An arginine projecting from a helix was the most distinctive residue of the site, because both variable domains of the starting antibody met there: VH at its backbone and VL at its side chain. The target was a Toprim domain-containing protein from a Candidatus Woesearchaeota archaeon, or possibly one domain of it. Every structure and outcome below was computed, and none was measured in a laboratory.

Target sequence: MEQLNQLKNLKNDEIIVVEGKNDMRALRKLGIDSSIFLLNNRYKSLVERSESLAKSSRVILLLDTDQKGQELTKQMQNHLKDQGVHVNTKLGKTLLRTAGCRTVESLASVLNKTG

Starting Fv: VH: QVQLVQSGAEVKKPGSSVKVSCKASGGTFGIYAIGWVRQAPGQGLEWVGSVIPVWGTINYARKFQGRVTITADKSSNIAYMELTSLRFEDTAVYYCARFTLVDIPLGIQLTGSRRQVWGQGTTVTVSS VL: QSALTQPPSASGSPGQSVTISCTGTYNDLGDYSFVSWYQQHAGKVPKLMIFEDELRASGVPDRFSGSKSGNTASLTVSGLQAEDEADYYCSSWDVSLDALVFGGGTKLTVL

The predicted pose of the binder on its target:
Amino acid sequence: MEQLNQLKNLKNDEIIVVEGKNDMRALRKLGIDSSIFLLNNRYKSLVERSESLAKSSRVILLLDTDQKGQELTKQMQNHLKDQGVHVNTKLGKTLLRTAGCRTVESLASVLNKTG
Amino acid sequence: QVQLVQSGAEVKKPGSSVKVSCKASGGTFGIYAIGWVRQAPGQGLEWVGSVIPVWGTINYARKFQGRVTITADKSSNIAYMELTSLRFEDTAVYYCARFTLVDIPLGIQLTGSRRQVWGQGTTVTVSS
Amino acid sequence: QSALTQPPSASGSPGQSVTISCTGTYNDLGDYSFVSWYQQHAGKVPKLMIFEDELRASGVPDRFSGSKSGNTASLTVSGLQAEDEADYYCSSWDVSLDALVFGGGTKLTVL
Repeated sequence: MEQLNQLKNLKNDEIIVVEGKNDMRALRKLGIDSSIFLLNNRYKSLVERSESLAKSSRVILLLDTDQKGQELTKQMQNHLKDQGVHVNTKLGKTLLRTAGCRTVESLASVLNKTG
Repeated sequence: QVQLVQSGAEVKKPGSSVKVSCKASGGTFGIYAIGWVRQAPGQGLEWVGSVIPVWGTINYARKFQGRVTITADKSSNIAYMELTSLRFEDTAVYYCARFTLVDIPLGIQLTGSRRQVWGQGTTVTVSS
Repeated sequence: QSALTQPPSASGSPGQSVTISCTGTYNDLGDYSFVSWYQQHAGKVPKLMIFEDELRASGVPDRFSGSKSGNTASLTVSGLQAEDEADYYCSSWDVSLDALVFGGGTKLTVL
């Protein structure tokens, strides 16, 4: 799967942002080993770090594609772009659509029979 | 594939200082931490501290606070650990390793990862 | 920072299973902490076996498994082989210390 391979081979200046610990665990079971930032009850930790992210990081925003997840994605994307951070939302949306699920935490069970 | 290559063995007198280097080769540090772990002869693993080179974030274990300085040079991809006022019990192998960052509500943690990279170790001997 | 307690030794015969415990507090083994397990043969660099409580590192056989429940983590080695004889260390981030901590280590002997 092309999107999964892209996530496994991220550049050194790329990080993944997911909503919670179960999402991160699902990605780890799929072999994604990059640094992962959890949304810290809304935006606190990303806001505090956004200056560093703008200079040295590209964010892959990988959130659920249900209605709540779409709203969160738009809100986070707008905030990070306002801070000058490069944000990719397409990779995550395409991965979930291709896998046939709407939640990040279900990706491992859908894509990885041993995980 | 990134590898971590450390500086060579050191023999030091009590009261002196040592500075061990850890160079990333085959790539940059990236958005990871470089952590320092030591092991005295016949003893277990002991955390010394870390740096997140991209942000300059530094962490020291309490035992070493005041005697250790950890730095990183992003342009050369070298991290350093300097330990001062050396004692006989500082005789150990000093390792650097790369740790993944995980951001949680309580802050950033350092954790292992599937292909964690360790340096080969630097033996520091403190003797008179 | 030695809040993690391991038994100093463990043993088993070839083919048996051995479980090594790692006990800490909520601050180092609770809900927001991630446990790693390292194997170290004499004179060698430590090798990560388990990360994030239960995930096997690259190249680690599936007879090594990890778990965490409450403030206790466990490493189970099934189908013991002679090469499993080594020191084993647990490690986690202690949120109160804001630092990584290691257990004291367990010497596993294969009889």

Numbering is sequential along each chain, and residues without a VH or VL prefix belong to the target. The arginine, R28, lay on a basic helix with K21 and R25, facing the acidic CDR-L2. Nearby, CDR-H3 paired its backbone with a target strand at I36. Each variant was compared with the parent sequence, the best design up to that point.

## Variant 1: VH Y32L

Judged against the parent sequence, VH Y32L conferred essentially no change in predicted binding. The CDR-H1 tyrosine had only grazed target D33, S34 and S35, and leucine still grazed S35, so there was apparently little to lose. The parent sequence was kept.

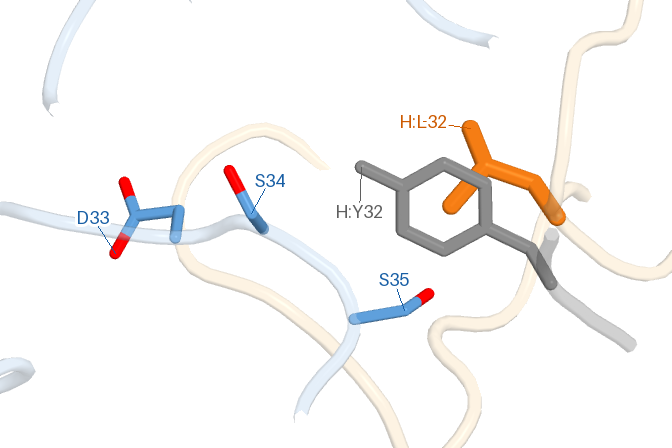
VH Y32L near target D33, S34 and S35, with the old side chain gray, the new one orange and target residues blue. Dashes in these pictures mark polar contacts in a single prediction; the text follows the consensus of the predictions, so the two can differ.

## Variant 2: VH R114Q and VL E52A

Once VH R114Q and VL E52A were in the sequence, predicted affinity was about the same. Glutamine in CDR-H3 gave up a salt bridge to D33 and a hydrogen bond to the R28 backbone, but still packed against D33 and made a backbone hydrogen bond there. Alanine in CDR-L2 lost its salt bridge and packing with R28. New contacts, including VH I104 against L38, may have compensated. Neither substitution was retained.

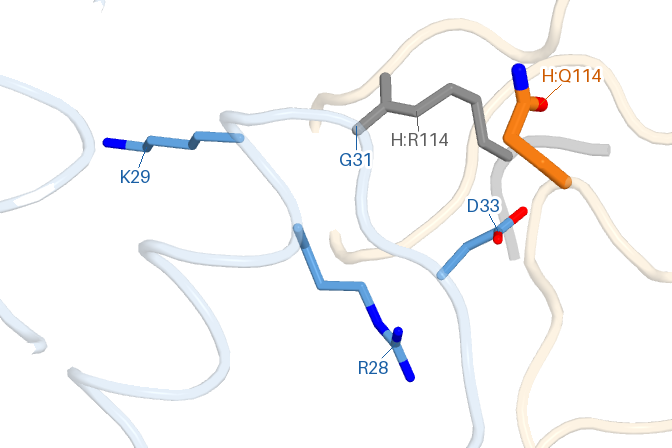
VH R114Q near target R28, K29, G31 and D33.

## Variant 3: VH W55D and VH L101H

Modelling suggested that VH W55D with VH L101H severely hindered recognition. The CDR-H2 tryptophan had rested against F37 and R49, while the CDR-H3 leucine made backbone hydrogen bonds with S35 and I36. The variant could not be placed reliably on the target, so its contacts offered no explanation, and the pair was discarded.

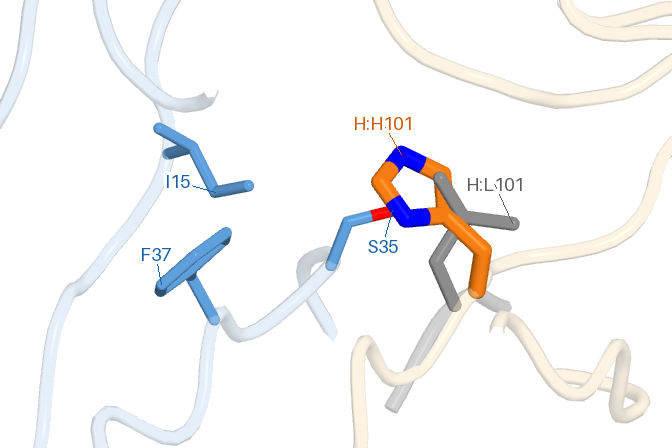
VH L101H near target I15, S35 and F37.

## Variant 4: VH R115K and VL L55K

For VH R115K with VL L55K, predicted binding was sharply down. The CDR-H3 arginine had formed a salt bridge with D33, and the CDR-L2 leucine had lain against R28. No dependable binding geometry emerged. Lysine beside R28 could have been repelled, but this pair alone could not apportion the loss. Both were dropped.

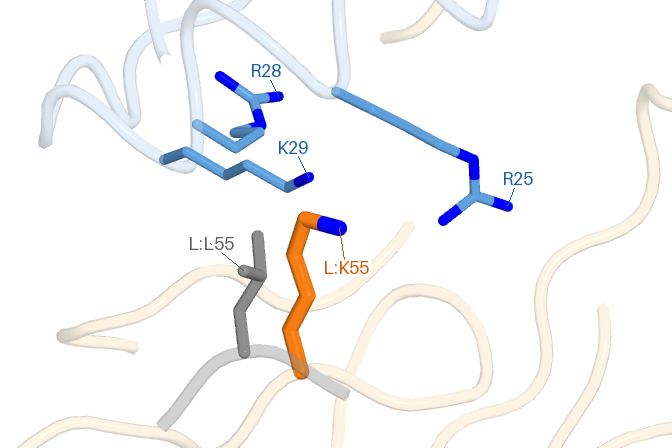
VL L55K near target R25, R28 and K29.

## Variant 5: VH R114D

With VH R114D, the modelled interaction was about as strong as before. Aspartate still packed against D33, although like charges now sat where the salt bridge had been. A new hydrogen bond from VH S113 to the D33 backbone and added CDR-H1 contacts with N12 may have offset the cost. The parent sequence stood.

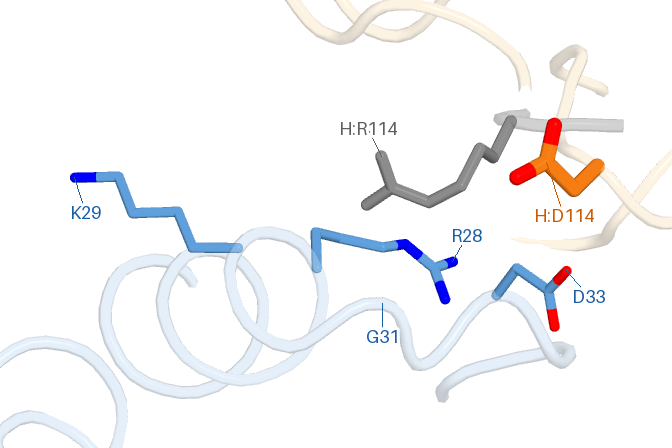
VH R114D near target R28, K29, G31 and D33.

## Variant 6: VH W55D and VH R114H

VH W55D with VH R114H made for a binder of similar predicted strength. Aspartate packed against L53 instead of F37 and R49. Histidine lost the salt bridge but kept the hydrogen bond to the R28 backbone and packed against G31 and D33. Tolerance of VH W55D here pointed to VH L101H, or its combination with VH W55D, as the liability in variant 3. Nothing was carried forward.

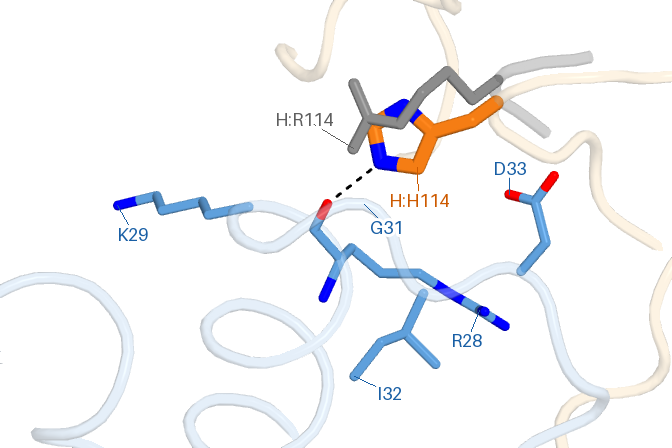
VH R114H near target R28, G31 and D33.

## Variant 7: VL L55K

Compared with the parent sequence, VL L55K alone conferred diminished predicted binding. Leucine had packed against R28, whereas the lysine variant had no trustworthy pose. A positive charge plausibly suited this basic helix poorly. The loss was smaller than in variant 4, suggesting that VH R115K had contributed there. Leucine stayed.

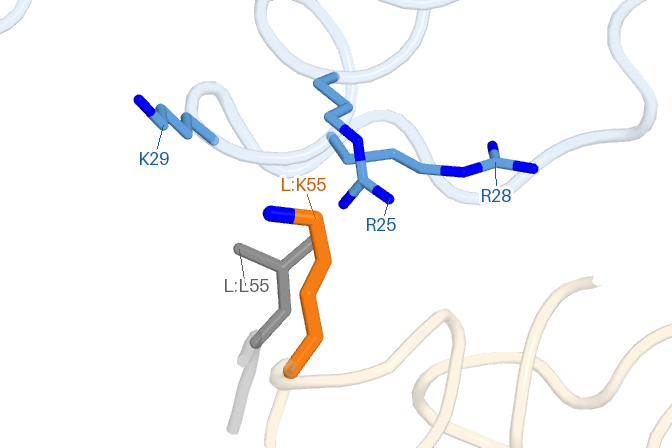
VL L55K beside target R25, R28 and K29.

## Variant 8: VH L101M

With VH L101M in place, expected affinity was essentially unchanged. Methionine preserved the backbone hydrogen bonds with S35 and I36 and added packing against S35. Another flexible hydrophobic residue seemed able to support the strand pairing, but it offered no advantage and was not adopted.

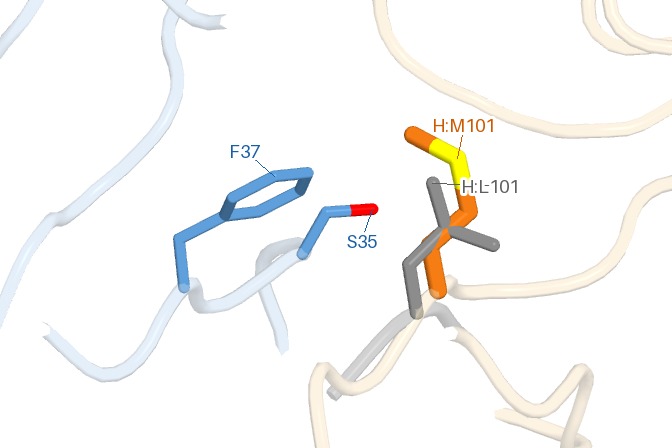
VH L101M near target S35 and F37.

## Variant 9: VH L101N

The model suggested that VH L101N hindered recognition. Asparagine hydrogen-bonded to S35, but its backbone no longer paired with I36. VH I31 also lost its hydrogen bond to S35, and VH W55 shifted from F37 to I15. Taken with the methionine and histidine variants, this implied that a nonpolar side chain helped position the backbone. The substitution was rejected.

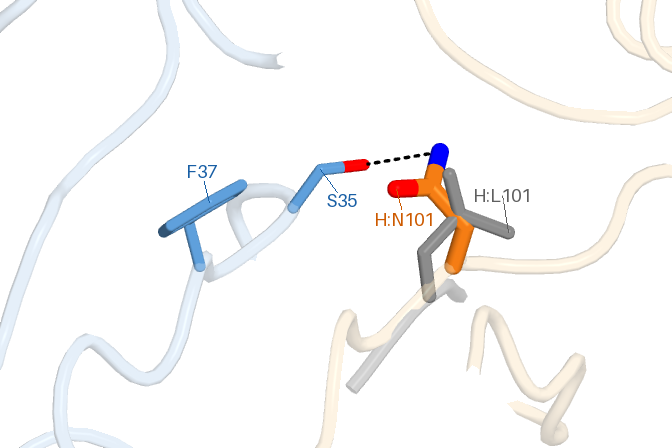
VH L101N near target S35 and F37.

## Variant 10: VL L29I

For VL L29I, computed binding was up. Neither leucine nor isoleucine at this CDR-L1 position made persistent contact with the target, so direct contacts did not explain the gain. An effect of β-branching on loop shape was one possibility. This variant became the parent sequence.

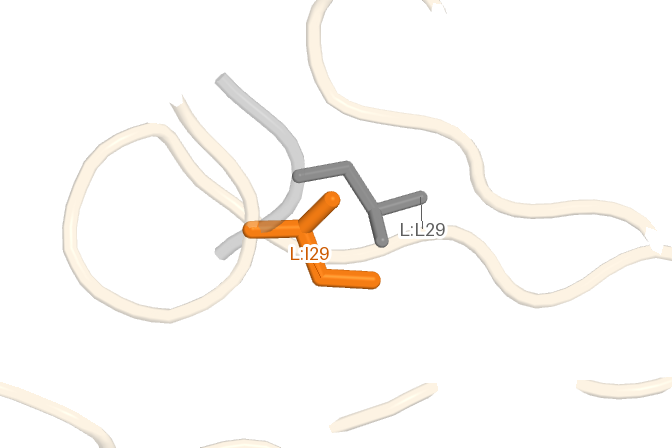
VL L29I, with no target residue close enough to be drawn.

## Variant 11: VH T57I

Owing to VH T57I, the predicted interaction was undermined. The CDR-H2 threonine had brushed target K55, and isoleucine only brushed R49. The cost may have been indirect, since VH Y32 lost packing against S34 and VH I104 lost a backbone hydrogen bond to N41. Threonine was kept.

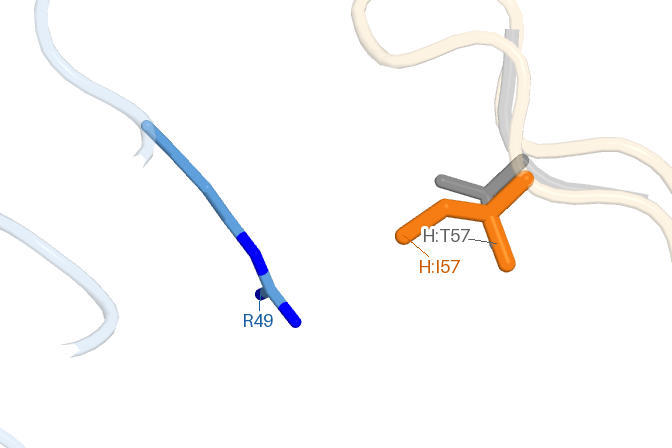
VH T57I near target R49, with the old binder laid onto the new pose.

## Variant 12: VH I108A and VL F34R

VH I108A with VL F34R made for a worse predicted binder. In CDR-H3, alanine lost the packing that isoleucine had made against F37. In CDR-L1, arginine merely skimmed K21 and M24, where phenylalanine had packed. The salt bridge from VH D103 to R49 also disappeared. Either substitution could have been responsible, and neither was kept.

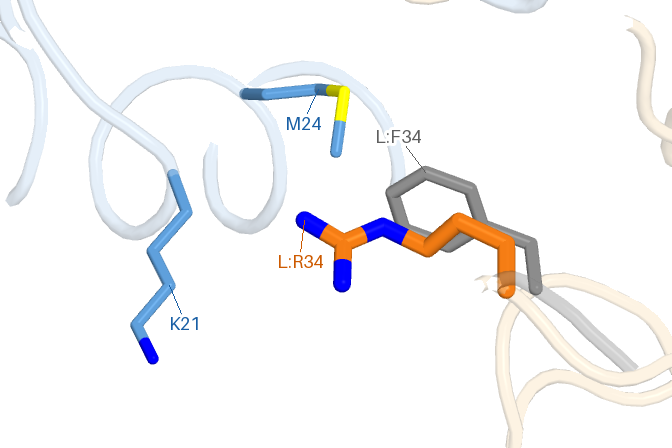
VL F34R near target K21 and M24.

## Variant 13: VL F34V

Judged against the parent sequence, VL F34V conferred weaker modelled binding. Valine was hydrophobic but made no lasting target contact. It was probably too short to reach M24 and the aliphatic stem of K21 as the aromatic ring had done. Phenylalanine remained.

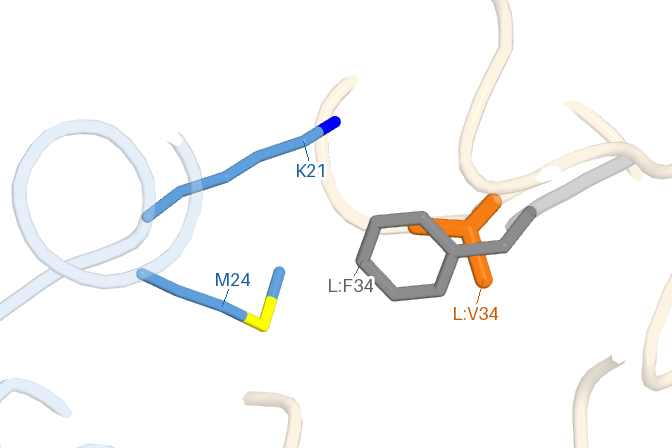
VL F34V near target K21 and M24.

## Variant 14: VH I31L and VL L55Y

Once VH I31L and VL L55Y were introduced, predicted affinity was lower. The CDR-H1 leucine kept contact with I15 and S35 and gained a backbone hydrogen bond with N12, but lost packing against D13 and E14. Tyrosine covered K29 as well as R28, while VH I108 lost its packing against F37. The effects could not be separated, and both substitutions were dropped.

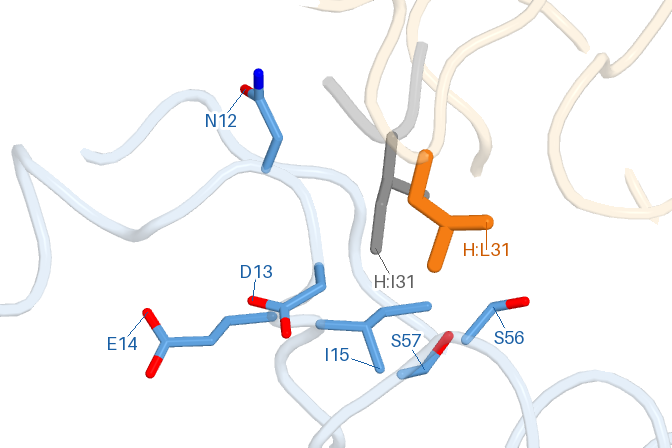
VH I31L near target N12, D13, E14 and I15.

## Variant 15: VH W55Y and VL G30D

Modelling suggested that VH W55Y with VL G30D enhanced recognition. In the parent sequence, tryptophan now lay against target F37 and K55. Tyrosine left F37, kept the K55 packing, and added a backbone hydrogen bond there and a hydrogen bond to S56. In CDR-L1, aspartate formed a salt bridge with R42 where glycine had made no stable contact. Either set of polar contacts might have helped, and both substitutions entered the parent sequence.

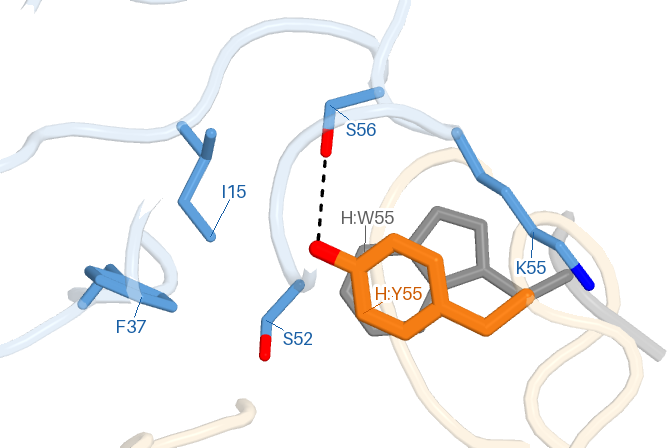
VH W55Y near target F37, K55 and S56.

## Variant 16: VH D103I

For VH D103I, predicted binding was up. Isoleucine preserved this CDR-H3 position's backbone pairing with I36 and L38 and its packing against F37, while exchanging a salt bridge with R49 for packing against it. A β-branched hydrophobic residue may have suited the strand better and avoided the cost of desolvating a carboxylate. VH V54 also gained contacts with S56, although CDR-H1 lost some with N12. The substitution was retained.

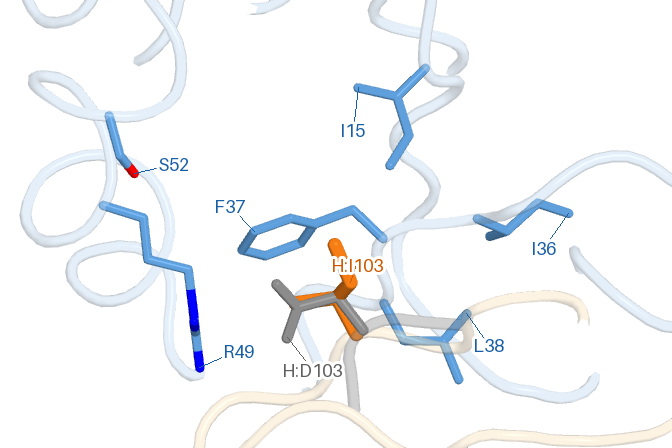
VH D103I near target I36, F37, L38 and R49.

## The resulting design

The best design carried VH W55Y, VH D103I, VL L29I and VL G30D, and was predicted to bind far better than the starting Fv.

Final Fv: VH: QVQLVQSGAEVKKPGSSVKVSCKASGGTFGIYAIGWVRQAPGQGLEWVGSVIPVYGTINYARKFQGRVTITADKSSNIAYMELTSLRFEDTAVYYCARFTLVIIPLGIQLTGSRRQVWGQGTTVTVSS VL: QSALTQPPSASGSPGQSVTISCTGTYNDIDDYSFVSWYQQHAGKVPKLMIFEDELRASGVPDRFSGSKSGNTASLTVSGLQAEDEADYYCSSWDVSLDALVFGGGTKLTVL

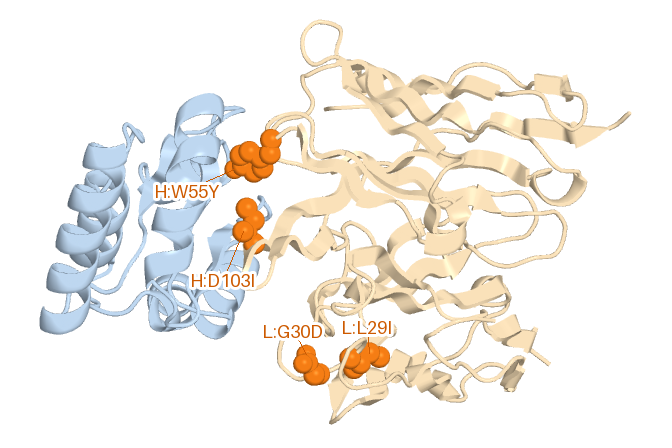
The final complex, with the target pale blue, the binder pale orange and side chains that differ from the start as orange spheres.

## What the predictions favored

The predictions favored a CDR-H3 paired with the target strand at I36 and L38 and bearing hydrophobic side chains: leucine or methionine at VH 101 and isoleucine at VH 103. Against the basic helix, they favored an aromatic ring at VL 34 for K21 and M24, and leucine at VL 55 for R28, with acidic CDR-L2 residues supplying salt bridges.

Isoleucine at VL 29 helped without steady target contact. Tyrosine at VH 55 and aspartate at VL 30 were favored as a pair, although only the tyrosine remained among the final contacts, beside L53, S56 and S57. The salt bridges from VH 114 and VL 52 appeared dispensable.

The predictions argued against polar residues at VH 101, lysine at VL 55, a short side chain at VL 34 and isoleucine at VH 57. VH I108A with VL F34R, and VH I31L with VL L55Y, were disfavored only as pairs. Overall, backbone pairing and well-fitted nonpolar packing seemed to matter more to predicted binding than individual salt bridges.